# Antibody variants against the chicken PARP1 WGR domain

A tryptophan in a loop, just beyond a helix rich in acidic residues, marks this site on the WGR domain of chicken poly [ADP-ribose] polymerase 1. The binder is an antibody Fv. All structures and effects here come from computational prediction and assessment of the interface, not from measurement.

Target: SAHVFEKGGKIFSATLGLVDIVKGTNSYYKLQLLEDDRESRYWVFRSWGRVGTVIGSNKLEQMPSKEDAVEHFLNLYEEKTGNSWHSKNFTKYPKKF

Starting Fv: VH: EVQLVESGGGLVQPGRSLRLSCTASGFTLQDKVMDWVRQAPGKGLEWVAEIGLKIIGNHTEYAESVKGRFTISRDDSKSIVYLQMNSLRTEDTALYYCTRFRYYSVRGLNNYALAVWGKGTTVTVSS VL: DIQMTQSPSSVSASVGDRVTITCRASQSIGSLLNWYQQKPGKAPKLLIYKASTLQSGVPSRFSGSGSGTDFTLTISSLQPEDFASYFCQQGLNRALTFGGGTKVEME

Computed backbone of the complex, before any changes:
């Protein structure tokens, strides 16, 4: 099986929430970089939906290399939050997790 | 705003060296794969080099035409990417662009693209 | 190495014309093709990625199509700001390769 990738004291996993009070919605987005326990294989896992409901989906993407997997994870994190994965300070942006 | 500003170009004789710099602003360079692309006068675009992320070793790749002569490097603390060009030849004459790499996942494959471009710096290699 | 063959090398057109540019890859690249626009004296900018997806801010008169080895960029109604050179680029290998370019110029 696989485990969450760790490098440089960082665990490549994020669980993000987005509350829209006007629409009354509470959304989640889970993002993980997975490494095979034995082989040099990598996946980016995503799971999203509305908290407390059956609305949602997930996606498991096998990546061509470690480099592609790390890049994909970093790009998705920035796309969803507006923040760099390496940022010391998290800034909440409108309409982003 | 996201910007890439190249510098260090000029006129040099064959066999000499130049170092190009690319100053990045408006984003965290540490998180981005960066490339150099060149364009000879009146010609198309030619990919030159790529440097990967520090967290996974700053892996480098080069076009065959420059391998062994050019070295790409980065200083993430200064937000600068470098291209050291040694043993320059007349065919290296071009406008050199610094670019920010991006890919887009497609069913287990990646579509590799260059999302942000600088204005370029001109290198002329002539006797 | 994946070679990209682009045609025509130039086209003379008027404002309002429909312009079609083609790009052929030396091997199948699926939908992993990108298009760039380069205006005179300016750097290229990403126009279309994954063959048919418009980059943010690109007008809807631009469209891309194709898969495998044959790809097309279409400008449905040419505007004055569209006179530029256009390049395709295979996105399958990190050793990127570009088509030779197509210059769209005023008739």
């Amino acid at each position: 099986s696989a485990h969450v990738f760790e490098k440089g004291g960082k665990i490549f996993s994020a669980t993000l929430g987005l509350v829209d009070i006007v629409k009354g919605t509470n959304s989640y987005y889970k993002l993980q970089l997975l490494e095979d326990d034995r082989e040099s294989r990598y996946w980016v896992f995503r799971s999203w939906g509305r908290v407390g409901t059956v609305i949602g989906s997930n996606k498991l993407e096998q990546m061509p290399s470690k480099e592609d997997a790390v890049e994909h994870f970093l790009n998705l994190y920035e796309e969803k939050t507006g923040n760099s994965w390496h940022s010391k300070n998290f800034t909440k942006y409108p309409k982003k997790f | 705003e996201v910007q890439l500003v190249e510098s260090g170009g000029g006129l040099v004789q064959p066999g000499r060296s130049l170092r190009l710099s690319c100053t990045a602003s408006g984003f965290t360079l540490q998180d981005k794969v960066m490339d150099w692309v060149r364009q000879a006068p009146g010609k198309g675009l030619e990919w030159v080099a790529e440097i990967g992320l520090k967290i996974i070793g700053n892996h480098t790749e080069y076009a065959e035409s420059v391998k062994g002569r050019f070295t790409i490097s980065r200083d993430d603390s200064k937000s600068i990417v470098y291209l050291q060009m040694n043993s320059l030849r007349t065919e290296d004459t071009a406008l050199y662009y610094c670019t920010r790499f991006r890919y887009y996942s497609v069913r287990g494959l990646n579509n590799y693209a260059l999302a942000v471009w600088g204005k370029g710096t001109t290198v002329t290699v002539s006797s | 190495d994946i070679q990209m063959t682009q045609s025509p090398s130039s086209v003379s057109a008027s404002v309002g014309d429909r312009v079609t540019i083609t790009c052929r890859a030396s091997q199948s690249i699926g939908s992993l093709l990108n298009w760039y626009q380069q205006k005179p004296g300016k750097a290229p900018k990403l126009l279309i990625y994954k063959a048919s997806t418009l980059q943010s801010g690109v007008p809807s008169r631009f469209s891309g199509s194709g898969s495998g080895t044959d790809f097309t960029l279409t400008i449905s109604s040419l505007q004055p700001e569209d006179f530029a050179s256009y390049f395709c680029q295979q996105g399958l290998n990190r050793a990127l390769t570009f088509g030779g370019g197509t210059k769209v110029e005023m008739e």

Binder residues carry H: (heavy) or L: (light), target residues have no prefix, and numbering is sequential along each chain. Each mutant is compared with the parent sequence, the best design so far.

## 1. H:L53F

H:L53 lies in CDR-H2, with unknown contacts because the starting Fv cannot be placed reliably on the target. Variant H:L53F shows a predicted loss in affinity. Its placement is also uncertain, leaving the loss unexplained.

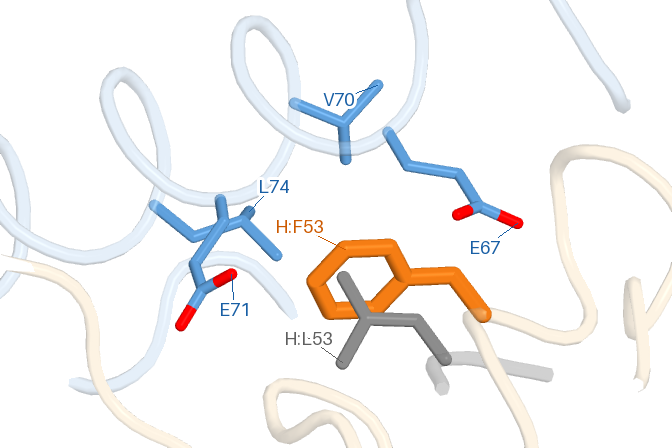
H:L53F with target E67, V70, E71 and L74; close-ups show the old side chain gray, the new orange and target residues blue. The close-ups each come from a single predicted structure, whose polar contacts are dashed; the discussion ignores those that don't recur across predictions.

## 2. H:N110F

H:N110, in CDR-H3, likewise has no known partners. Here's what H:N110F does: it raises predicted affinity, giving a new parent sequence. The Fv now settles with the phenylalanine against M63, P64, D68 and H72. The ring probably suits the nonpolar methionine and proline better than a polar amide does.

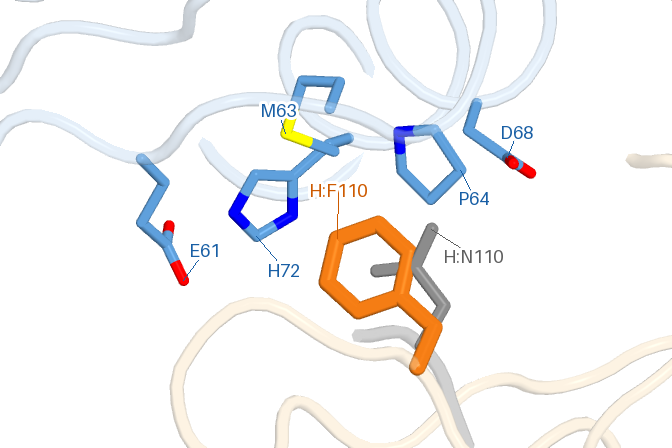
H:N110F with target E61, M63, P64, D68 and H72.

## 3. H:L53F

In this parent sequence, H:L53 rests on V70 and E71. With H:L53F, the binder's predicted hold loosens. No dependable binding mode remains; the larger ring may fit poorly against the helix in this background.

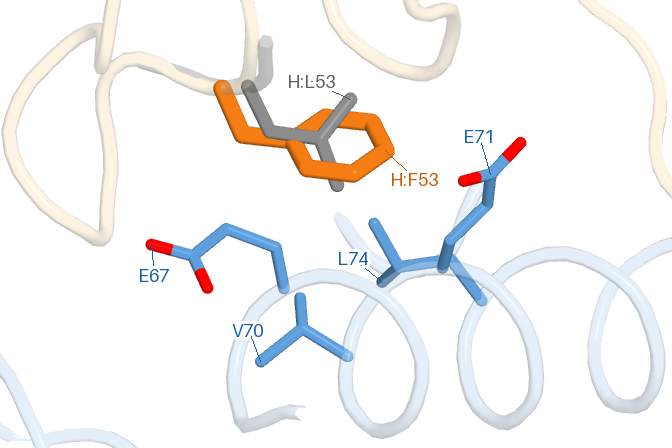
H:L53F beside target E67, V70, E71 and L74.

## 4. H:D31L/H:I55M/L:R94Y

H:D31 (CDR-H1) hydrogen-bonds to S84 and H86, near the like-charged E78. H:I55 (CDR-H2) touches F12 and H86, while L:R94 (CDR-L3) forms salt bridges with D68 and E71. The mutant shows a large predicted loss in affinity and cannot be placed reliably. Removing polar bonds may outweigh any relief of repulsion, though no substitution is isolated.

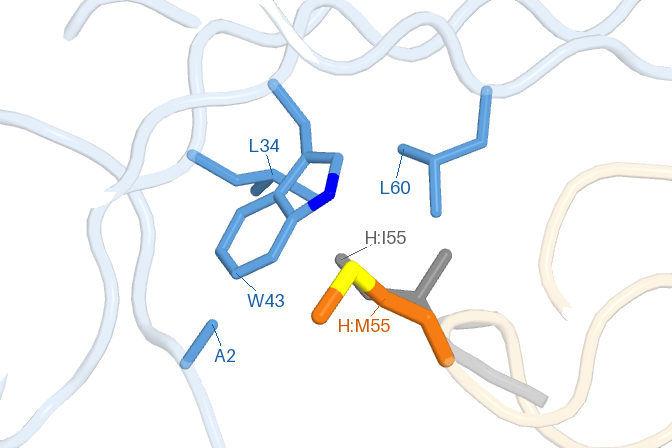
H:I55M, with the old binder laid onto the new pose, near target A2, L34, W43 and L60.

## 5. H:Q30D/H:I55L/H:F101R

H:Q30 (CDR-H1) contacts H86, H:I55 meets F12 and H86, and H:F101 (CDR-H3) lies against E71. Together, these substitutions lower predicted affinity. The modelled complex becomes too uncertain to suggest which is responsible.

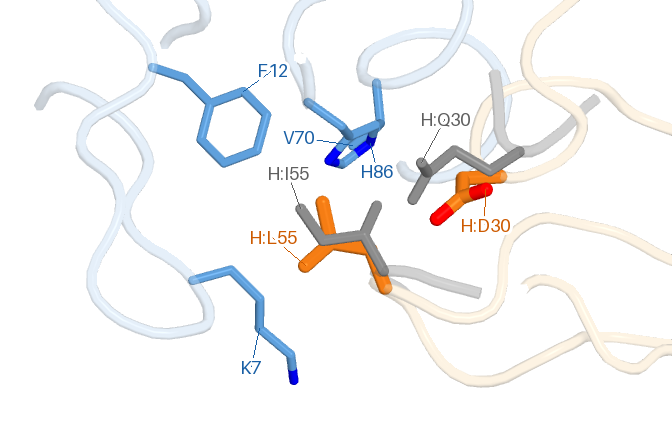
H:I55L and H:Q30D with target K7, F12, V70 and H86.

## 6. H:I55H/H:G108R/L:R94K

H:I55 sits against F12 and H86, H:G108 (CDR-H3) grazes Q62, and L:R94 pairs with D68 and E71. With these substitutions, the predicted hold loosens greatly, and the binding geometry is unresolved. A more polar residue by F12, a less flexible loop or lysine's shorter reach could each contribute.

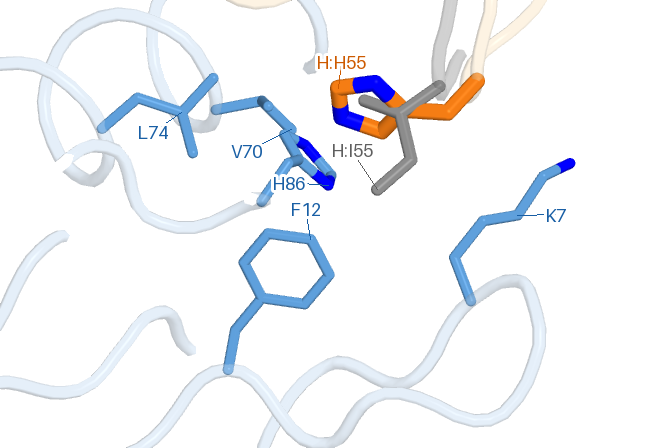
H:I55H with target K7, F12, V70, L74 and H86.

## 7. H:F101G

This substitution removes the ring resting on E71. Variant H:F101G shows a large loss in computed affinity and has no trustworthy placement. Glycine plausibly leaves a gap and makes CDR-H3 more mobile.

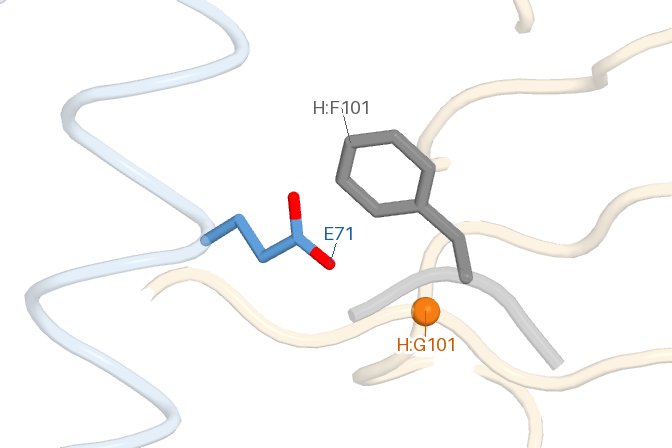
H:F101G beside target E71.

## 8. H:Q30D/H:L53F/H:I55L

H:Q30 touches H86, H:L53 covers V70 and E71, and H:I55 meets F12 and H86. Here's what the combination does: it sharply lowers predicted affinity. The new contacts cannot be read with confidence, but reshaping neighbouring CDR-H2 side chains together may spoil their fit.

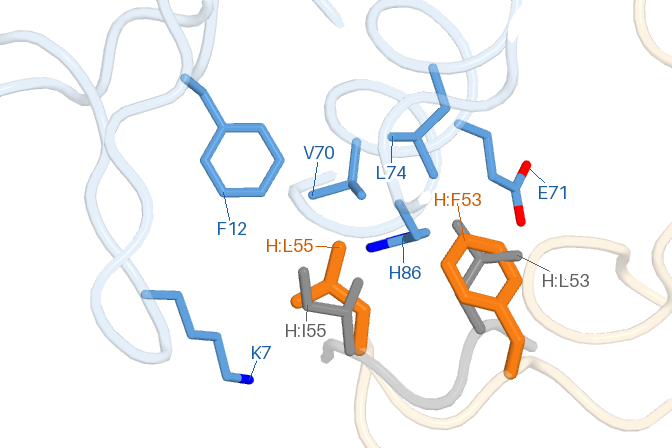
H:I55L and H:L53F with target K7, F12, V70, E71, L74 and H86.

## 9. H:G52Q/H:I55V/H:Y103L

H:G52 (CDR-H2) has no consistent partner, and H:I55 touches F12 and H86. H:Y103 (CDR-H3) lies on E71 and H72, hydrogen-bonding to H72 and N75. With these substitutions, the predicted hold tightens greatly, and the mutant becomes the parent sequence.

H:Q52 reaches E67, H:V55 meets K7, and H:L103 sits against D68, E71 and H72, while H:F110 leaves D68. The smaller valine and leucine may let the loops seat better, but the credit cannot be divided.

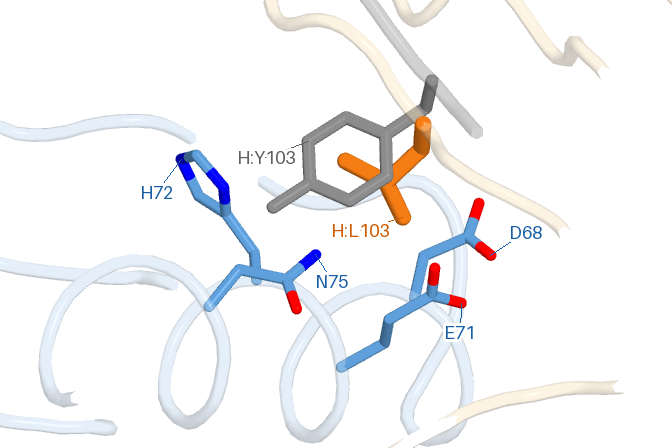
H:Y103L with target D68, E71, H72 and N75.

## 10. H:L53F

H:L53 now contacts V70, E71 and L74. Variant H:L53F shows essentially no change in predicted affinity and is not kept. The ring retains those partners; elsewhere, contacts form with F5, F12 and N75, while H:L103 loses H72. Given the earlier losses, tolerance for this ring seems to depend on the surrounding sequence.

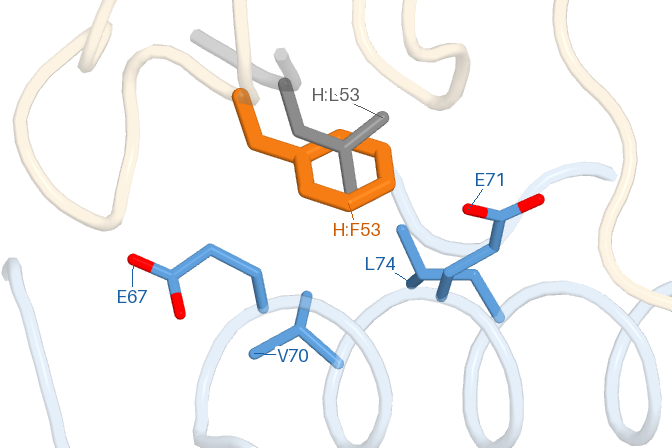
H:L53F near target E67, V70, E71 and L74.

## 11. H:F101R

Arginine replaces the ring lying on E71. This leaves predicted affinity about unchanged, and the parent sequence stays. H:R101 only brushes E71, forming no salt bridge. Added contacts with K7, F12 and W85 may offset losses that include the bridge from L:R94 to E71.

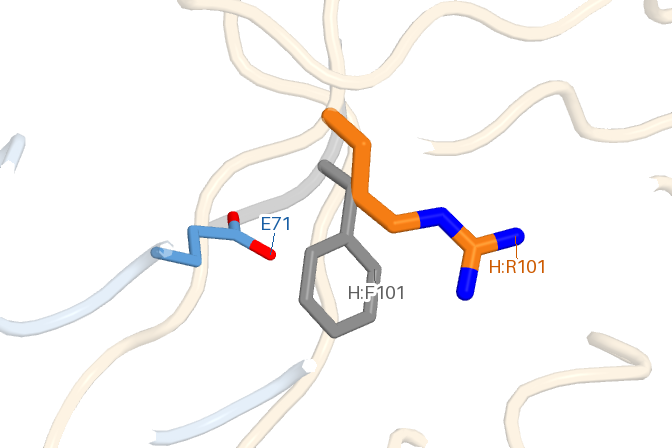
H:F101R beside target E71.

## 12. H:Q30H

H:Q30 leans on H86. With H:Q30H, the predicted hold loosens slightly. Histidine keeps that contact, but H:D31 loses L74 and H:L103 loses packing against E71. Other contacts form, so the cause of the small decline is unclear.

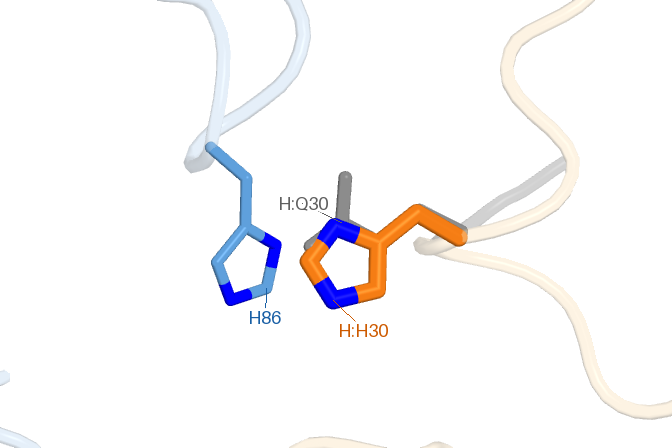
H:Q30H beside target H86.

## 13. H:T28L/H:D31W/H:I56F

H:T28 (CDR-H1) touches S84. H:D31 contacts L74 and hydrogen-bonds to S84 and H86, close to E78, while H:I56 (CDR-H2) spans K66, E67 and V70. The mutant shows no appreciable change in predicted affinity and is not carried forward.

H:L28 keeps S84, and H:F56 adds K7. H:W31 reaches K10, F12, L74 and W85, bonding to the W85 backbone. However, H:Q30 leaves H86, and H:L53 leaves V70 and E71. The extra bulk apparently trades one set of contacts for another.

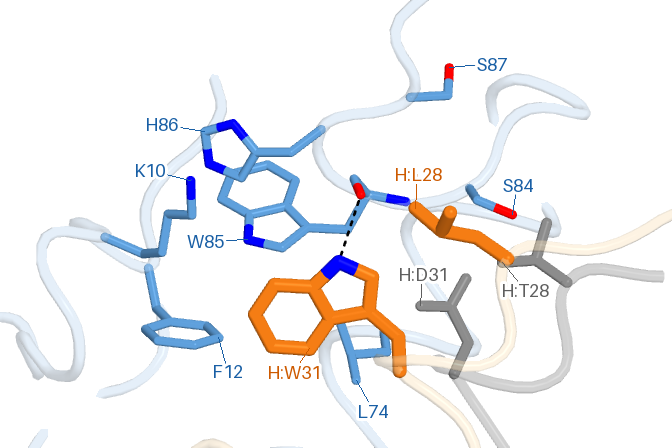
H:D31W and H:T28L with target K10, F12, L74, S84, W85, H86 and S87.

## 14. H:F110W

H:F110 covers M63 and P64. Here's what H:F110W does: it lowers predicted affinity slightly. Tryptophan keeps both partners and adds E61 and H72, but H:L103 loses H72 and H:S105 loses its hydrogen bond to E61. The larger ring may displace its own neighbours.

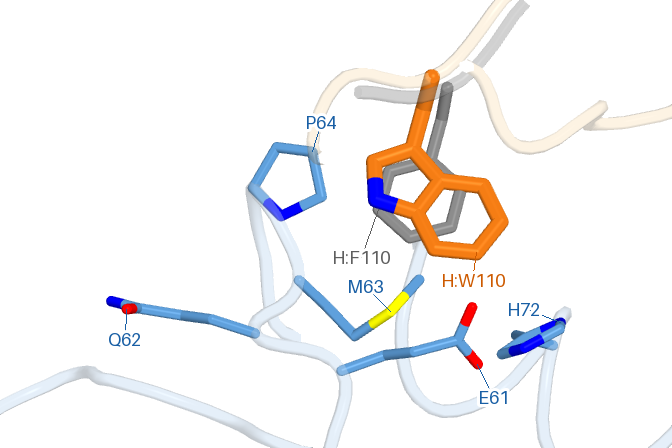
H:F110W with target E61, Q62, M63, P64 and H72.

## 15. H:F101D

Aspartate replaces the phenylalanine against E71. With H:F101D, the modelled hold loosens. The new side chain scarcely reaches E71, and H:L103 loses H72. Taken with glycine and arginine, this suggests that the position needs bulk; a negative charge probably also suits the acidic helix poorly.

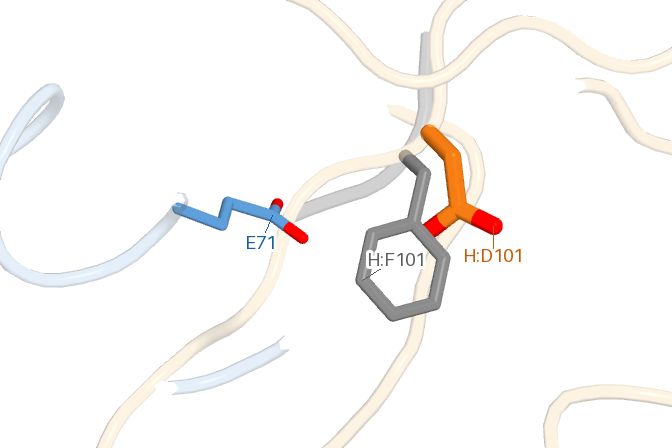
H:F101D beside target E71.

## 16. H:S105V

H:S105, in CDR-H3, hydrogen-bonds to E61. Variant H:S105V shows a predicted gain in affinity and becomes the parent sequence. Valine rests on H72 instead, and H:V55 gains F12, although H:D31 loses its S84 bond and H:L53 leaves E71. Covering the histidine ring may be worth more than a hydrogen bond that water can replace.

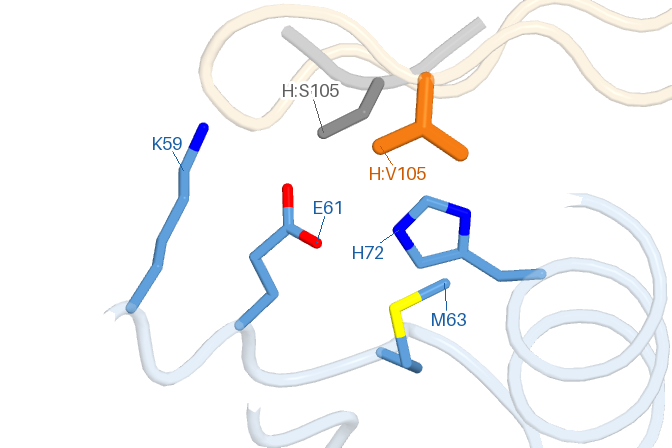
H:S105V with target K59, E61, M63 and H72.

## 17. H:Q30D/H:Q52G/H:F110Y

H:Q30 touches H86, H:Q52 meets E67, and H:F110 covers M63 and P64. These substitutions keep predicted affinity about the same and are not retained.

H:D30 and H:Y110 preserve those contacts, and the tyrosine adds a hydrogen bond to the Q62 backbone. H:G52 gives up E67 and H:L103 loses E71, but H:H59 and H:V33, respectively, pick up these residues, which may compensate.

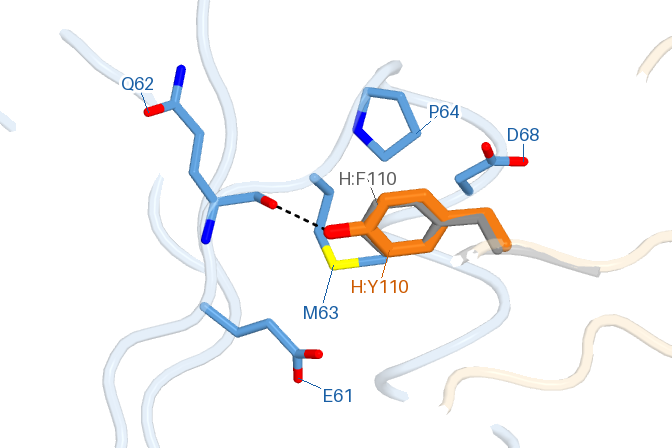
H:F110Y with target E61, Q62, M63, P64 and D68.

## The best design and what the target favors

The best design is mutant 16, carrying H:G52Q/H:I55V/H:Y103L/H:S105V/H:N110F. Its predicted affinity is far above that of the start, and its interface is modelled with moderate confidence.

Final Fv: VH: EVQLVESGGGLVQPGRSLRLSCTASGFTLQDKVMDWVRQAPGKGLEWVAEIQLKVIGNHTEYAESVKGRFTISRDDSKSIVYLQMNSLRTEDTALYYCTRFRLYVVRGLFNYALAVWGKGTTVTVSS VL: DIQMTQSPSSVSASVGDRVTITCRASQSIGSLLNWYQQKPGKAPKLLIYKASTLQSGVPSRFSGSGSGTDFTLTISSLQPEDFASYFCQQGLNRALTFGGGTKVEME

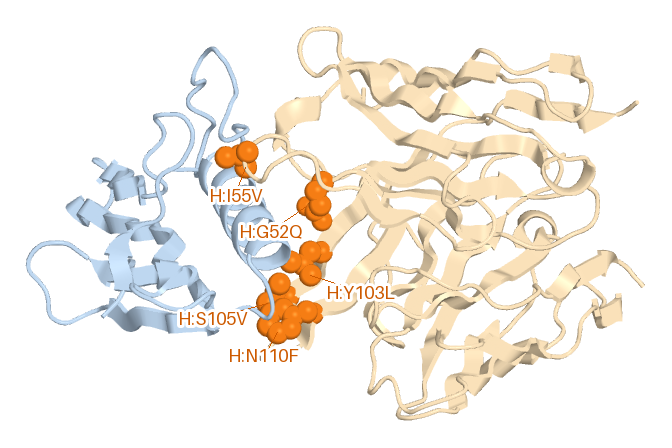
The final complex, with the target pale blue, the binder pale orange and side chains that differ from the start as orange spheres.

The predictions favor nonpolar packing from CDR-H3. H:F110 supplies an aromatic ring over M63 and P64, where tyrosine is tolerated in combination and tryptophan does slightly worse. H:V105 covers H72, H:L103 lies along D68 and E71, and H:F101 provides bulk beside E71. In CDR-H2, the aliphatic H:L53 and H:I56 cover the helix around V70, and H:V55 meets K7 and F12.

Polar contacts complete the modelled interface. H:K32 and L:R94 form salt bridges with E78 and D68, respectively. Hydrogen bonds link H:T28 to S84, H:D31 to W85 and H86, and H:Y112 to D68, though none of these residues is tested alone.

The predictions argue against glycine or aspartate in place of H:F101, and for caution in replacing L:R94. They also give no reward for larger aromatics at positions that already fit, where new contacts tend to come at the expense of existing ones.